User: The target is a bacterial protein annotated as "Pathogenicity locus", possibly one domain of it: MPFSKEEKEALIELKGVGPTVIKRFEEIGIHSLEELKQYNAEDIAETVASMLNTTCWKNSPQAKSAINAAISLAKK

The starting nanobody is: EVQLVESGGRLVRTGGSLRLSCAASGSVSTINNMGWFRQAPGKEREVVALIKARIGDTWHADFVKGRFTISRDNAKNTVYLQMNSLKPEDTAVYYCAAIDIRLGKHYWGQGTQVTVSS

Modelled complex:
Amino acid sequence: MPFSKEEKEALIELKGVGPTVIKRFEEIGIHSLEELKQYNAEDIAETVASMLNTTCWKNSPQAKSAINAAISLAKK
Amino acid sequence: EVQLVESGGRLVRTGGSLRLSCAASGSVSTINNMGWFRQAPGKEREVVALIKARIGDTWHADFVKGRFTISRDNAKNTVYLQMNSLKPEDTAVYYCAAIDIRLGKHYWGQGTQVTVSS
């Protein structure tokens, strides 16, 4: 199950969080804000880089900032 | 340690069907998700489908939606990928994966080749 419509709408309003960031969460098995809040940005970025065979996220300050904003939203 | 053993990859014709299996063993209790990834020559690895280890919720990539179905036999710790209406662009090595995001750990099988001919 992907993120709900309400969850996607809340996420997309965050600076740096676009459809690609949300898609990456889904592609590694994070499908709700409840799930997202239990992780840190470093583990998420490492998992995305390793499993999707891309290095763009591993050392990206922009990706980590977006992920942290999303986690902060999830913890509200 | 988690061990994953895939089976079922072979040559099939366009429009055909194929079922892949992935048997999991070892320390499986920490795994959040299992699923299937694929990598074609010269392309990046991509996720095909995922299943939640405990509750069984599924997720499928848009490019396989309606054609591929992931399922699980909890008693056997086995995950399946039923592939219907196969196309030449589905040709790839398919990998079973087990994911533990909390530790940044993931496990891969050795891969099974699926080839779809015209």

Where do they meet?

Expert: Numbering each chain sequentially, the site spans the target's helical Glu27 and Ile28, its Gly29–His31 loop, and a stretch from Glu35 to Met51. It mixes hydrophobic side chains with several acidic ones. All structures and binding effects here are computed rather than measured.

User: With the starting nanobody as the baseline, what does G104D do?

Expert: Gly104 in CDR3 grazes the target's Thr47. The change is predicted to be neutral, so the baseline stays. Asp104 sits near the like-charged target Glu46, and contacts elsewhere are both gained and lost, with no apparent net cost.

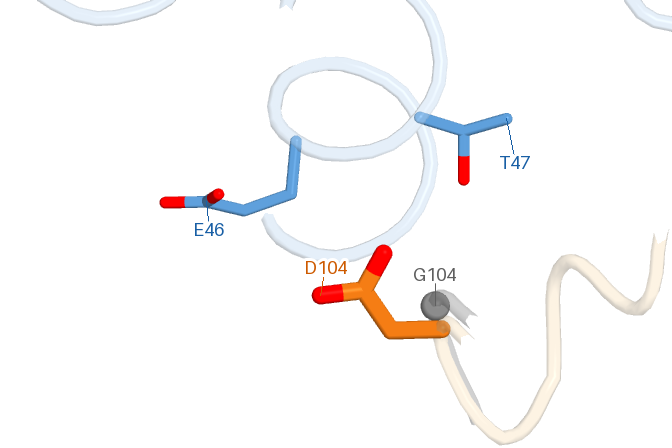
G104D beside target Glu46 and Thr47, with the old side chain gray, the new one orange and target residues blue. In every panel, a dashed line is a polar contact in that particular model; the text counts only contacts that most of the models share.

User: And I101D?

Expert: Ile101 in CDR3 rests against the target's Ile28, Ile30 and Tyr39. The mutant underperforms badly in silico and has no reliable pose. A carboxylate probably cannot pay for shedding its water in this hydrophobic patch.

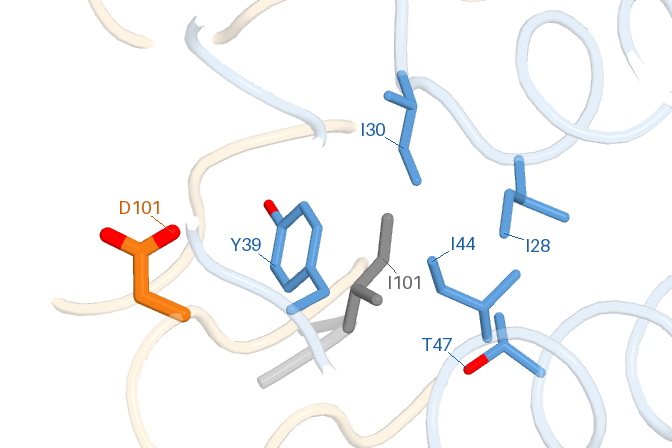
I101D laid onto the earlier design's pose, with target Ile28, Ile30 and Tyr39.

User: What about L50F?

Expert: Leu50 in CDR2 contacts target Glu27. The mutant performs about like the baseline in silico and is not kept. Phe50 also reaches target Ile28, Gly29 and His31, but losses elsewhere, including binder Arg45's hydrogen bond, may offset that.

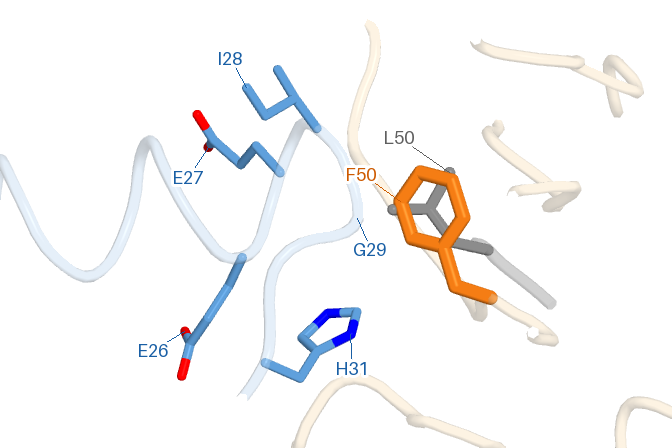
L50F with target Glu27, Ile28, Gly29 and His31.

User: How does D100A fare?

Expert: Asp100 in CDR3 has no consistent target contact. The change brings a large predicted gain and becomes the baseline. Ala100 only brushes target Thr47, but binder Arg102 and His106 gain hydrogen bonds to target Gln38 and Ser50, respectively, while a few other contacts lapse. Removing a negative charge near an acidic surface may help, or CDR3 may settle differently.

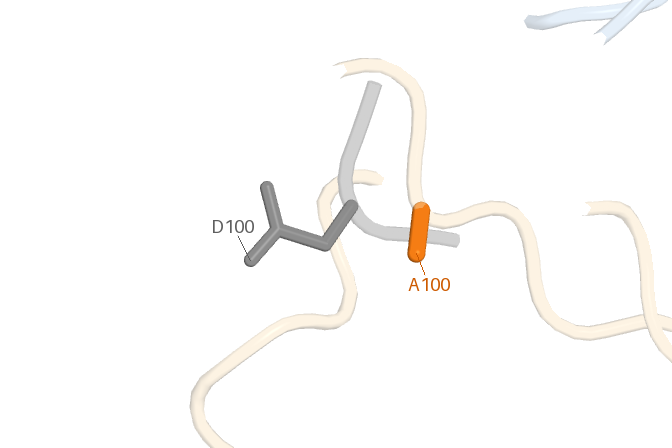
D100A, with no target residue close enough to draw.

User: What happens with G104Y?

Expert: Gly104 now lies lightly against target Asp43, Glu46, Thr47 and Ser50. Tyrosine is computed to be strongly unfavorable. It only skims Thr47, the pose shifts, and binder Ile101 loses target Ile28 and Ile30. The ring seems too bulky here.

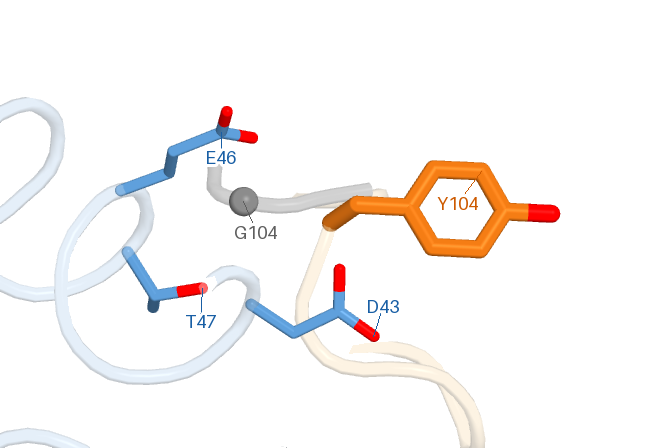
G104Y with target Asp43, Glu46 and Thr47.

User: And N33Y?

Expert: Asn33 in CDR1 hydrogen-bonds to the target's Ile28 backbone and sits against its Gly29. This mutant is expected to be a much weaker binder, and it cannot be placed with confidence. A large ring probably cannot replace a small amide so near the target backbone.

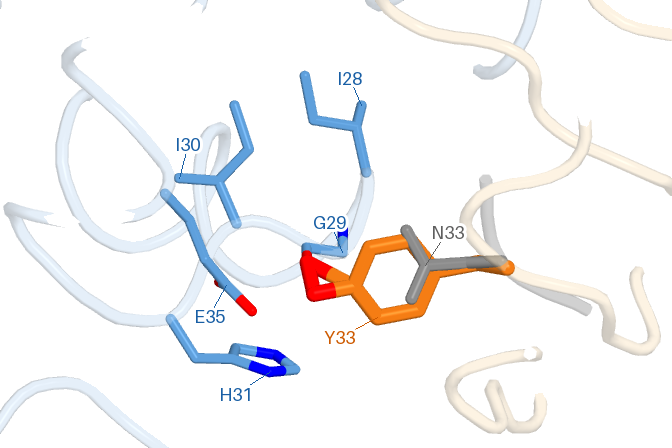
N33Y with target Ile28, Gly29, Ile30, His31 and Glu35.

User: What does I101L do?

Expert: In this baseline, Ile101 nestles among target Ile28, Ile30, Tyr39, Asp43 and Ile44. Leucine gives a predicted loss. It keeps the first three but trades Asp43 and Ile44 for Thr47, and binder Arg102 and His106 lose hydrogen bonds. The patch apparently needs isoleucine's shape as well as its hydrophobicity.

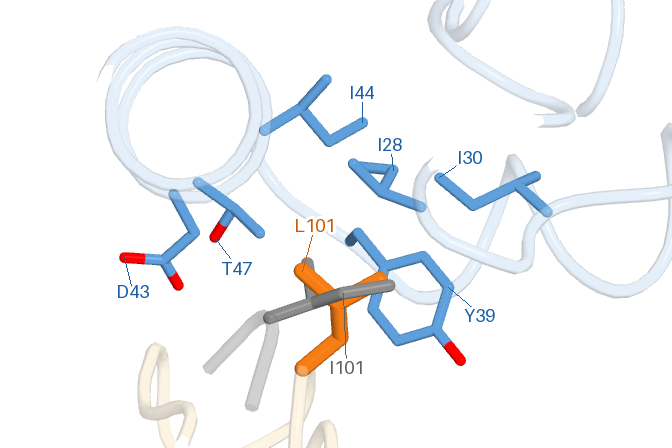
I101L with target Ile28, Ile30, Tyr39, Asp43, Ile44 and Thr47.

User: How about N32D?

Expert: Asn32 in CDR1 makes only glancing contact with target Tyr39. The mutant outperforms the baseline in silico and replaces it. Asp32 touches Tyr39 just as lightly, so the contacts do not explain the gain.

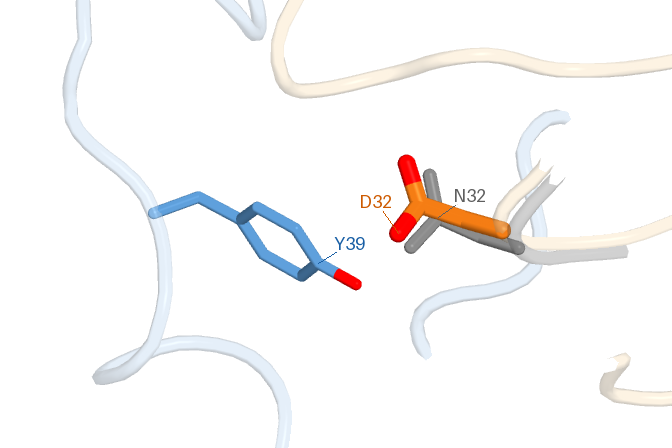
N32D beside target Tyr39.

User: And D32L?

Expert: This replaces that aspartate at the edge of target Tyr39. It is predicted to be highly deleterious, and no dependable pose emerges. Taken with asparagine and aspartate, this suggests that the position prefers a small polar residue, perhaps to support CDR1's shape.

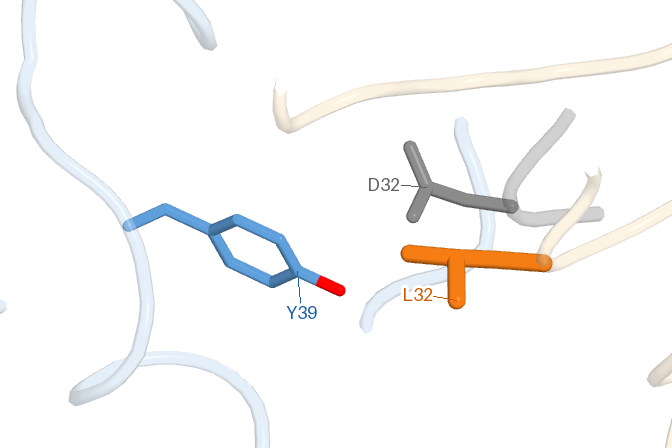
D32L beside target Tyr39.

User: What comes of H106F?

Expert: His106 in CDR3 lies against target Ser50 and Met51, with a backbone hydrogen bond to Ser50. The change is computed to be favorable and joins the baseline. Phe106 keeps those contacts and adds target Ile28 and Thr47, while binder Trp108 gains a hydrogen bond to the target's Met51 backbone. A nonpolar ring likely suits this largely hydrophobic surface better.

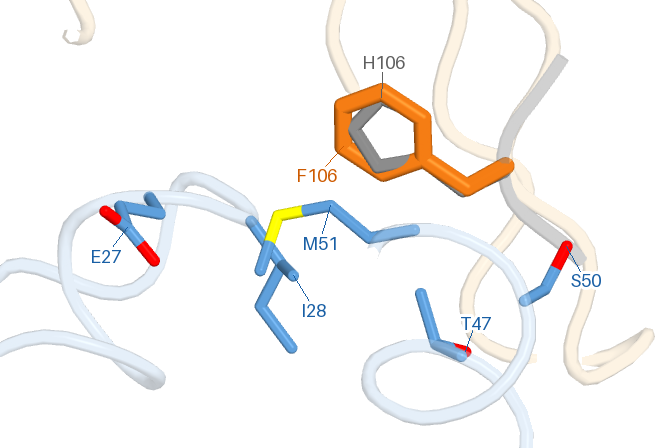
H106F with target Ile28, Thr47, Ser50 and Met51.

User: What about T58V?

Expert: Thr58 in CDR2 just reaches target Met1. The change is predicted to be neutral and is left out. Valine makes the same faint contact, so the hydroxyl seems dispensable.

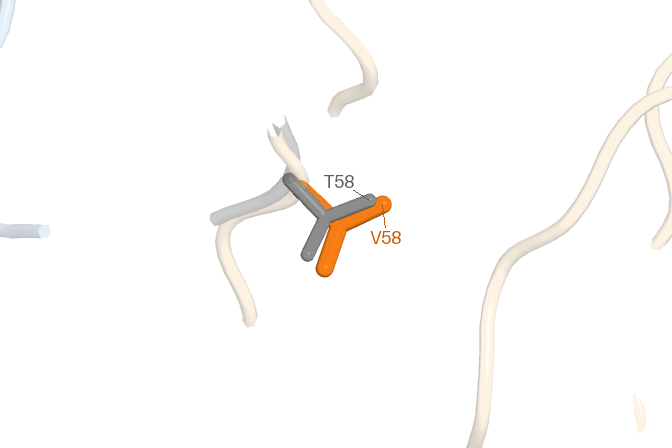
T58V, with no target residue near enough to show.

User: And G104Y on the current baseline?

Expert: Gly104 still grazes target Asp43, Glu46, Thr47 and Ser50. Again there is a large predicted loss. Tyr104 now presses against Asp43 and Glu46, but binder Ile101 loses target Ile44 and binder Phe106 loses target Thr47. The ring probably makes its contacts at its neighbors' expense.

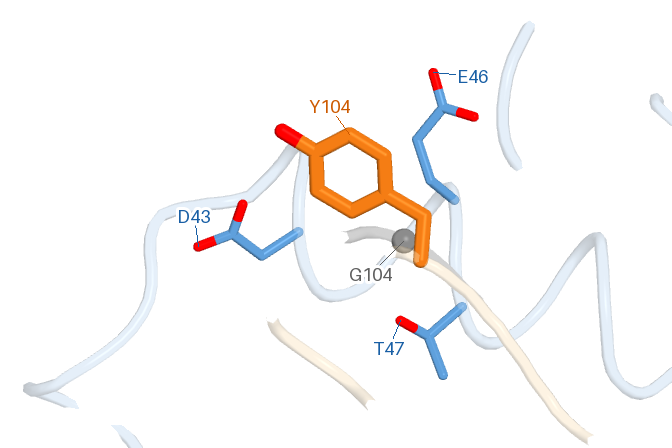
G104Y beside target Asp43, Glu46 and Thr47.

User: How does K105R compare?

Expert: Lys105 in CDR3 brushes target Thr47 and Ser50. Predicted binding is about the same, so lysine stays. Arginine keeps both the charge and the marginal contacts, which may be why.

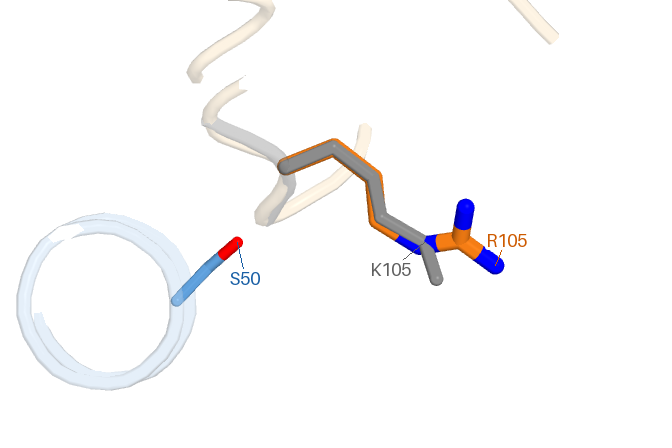
K105R beside target Ser50.

User: What does T58I do?

Expert: Thr58 has only its light contact with target Met1. The mutant matches the baseline in silico and is not adopted. Isoleucine engages Met1 no more than valine does, suggesting a peripheral position.

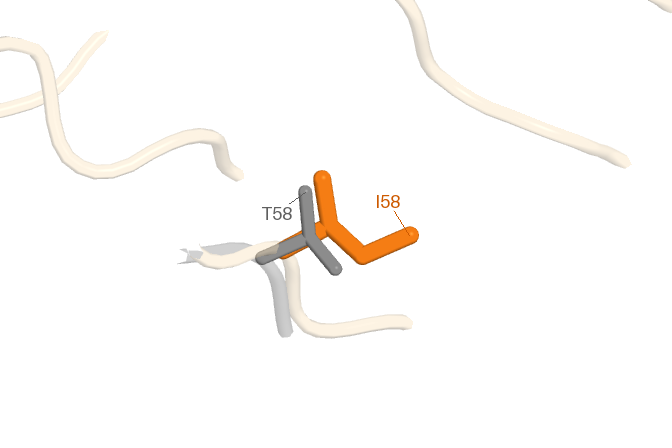
T58I, with no target residue close enough to draw.

User: And K52N?

Expert: Lys52 in CDR2 hydrogen-bonds to the target's Gly29 backbone and His31, and forms a salt bridge with its Glu35. The change is computed to be neutral, and the baseline stands. Asn52 retains only a slight touch on Glu35, and binder Phe37 loses target Met51. Lysine's polar bonds may be worth little more than the bonds to water they replace.

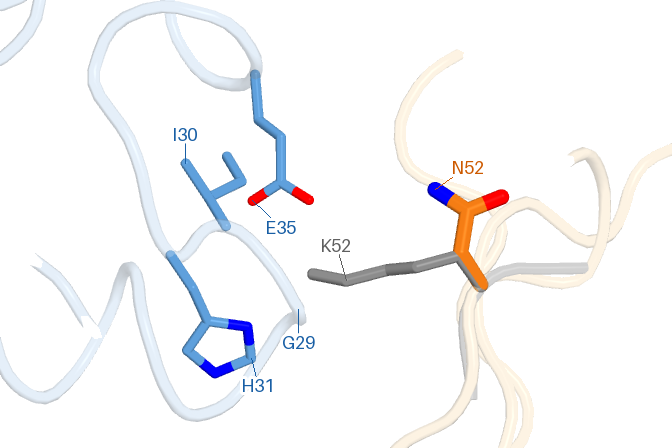
K52N with target Gly29, Ile30, His31 and Glu35.

User: What about L50Y?

Expert: Binder Leu50 now only skirts target Glu26 through Gly29, plus His31. The mutant underperforms in silico. Tyr50 covers the same residues as phenylalanine and hydrogen-bonds to the target's Glu27 backbone, but binder Phe37 and Val47 lose target Met51 and Glu27, respectively. Since phenylalanine is tolerated, albeit on an earlier baseline, accommodating the hydroxyl may be what disturbs these framework contacts.

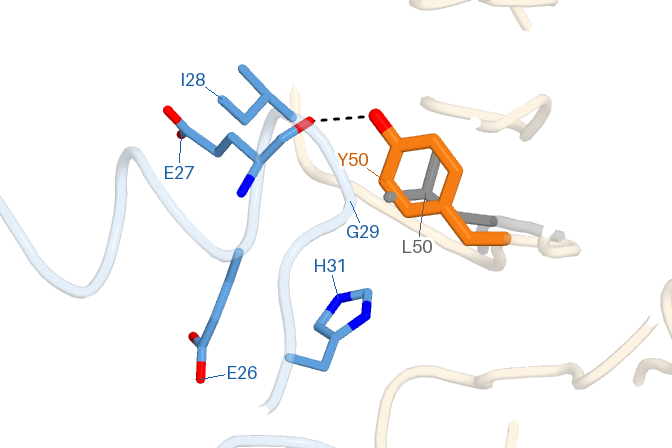
L50Y with target Glu27, Ile28, Gly29 and His31.

User: Which design ranks highest overall?

Expert: The N32D/D100A/H106F mutant, which has a confidently modelled interface and is expected to be a much stronger binder than the start: EVQLVESGGRLVRTGGSLRLSCAASGSVSTIDNMGWFRQAPGKEREVVALIKARIGDTWHADFVKGRFTISRDNAKNTVYLQMNSLKPEDTAVYYCAAIAIRLGKFYWGQGTQVTVSS

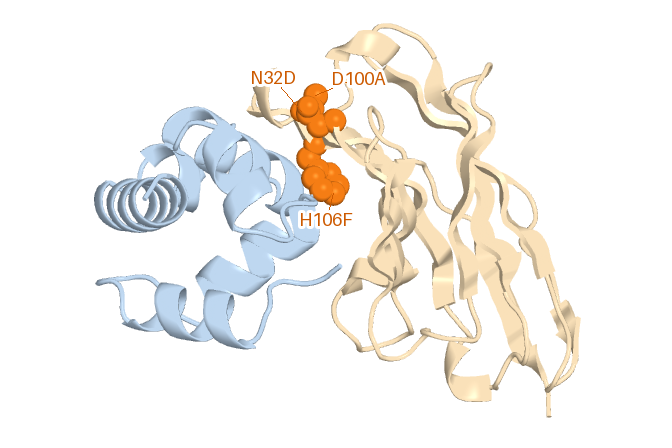
The final complex, with the target pale blue, the binder pale orange and the N32D/D100A/H106F side chains as orange spheres.

User: What does this target want from a binder?

Expert: The predictions favor a well-fitted hydrophobic CDR3: isoleucine at 101 against target Ile28, Ile30, Tyr39 and Ile44, and phenylalanine at 106 against target Ile28, Thr47 and Met51. On the binder they also favor a small amide at 33 to meet the target backbone, alanine over aspartate at 100, and aspartate at 32, although those last two positions hardly touch the target. Binder positions 52, 58 and 105 tolerate the changes tried.

They disfavor aspartate or leucine at 101, leucine at 32, and tyrosine at 33, 50 or 104. Extra contacts from a larger side chain are not predicted to help when existing packing is lost in exchange.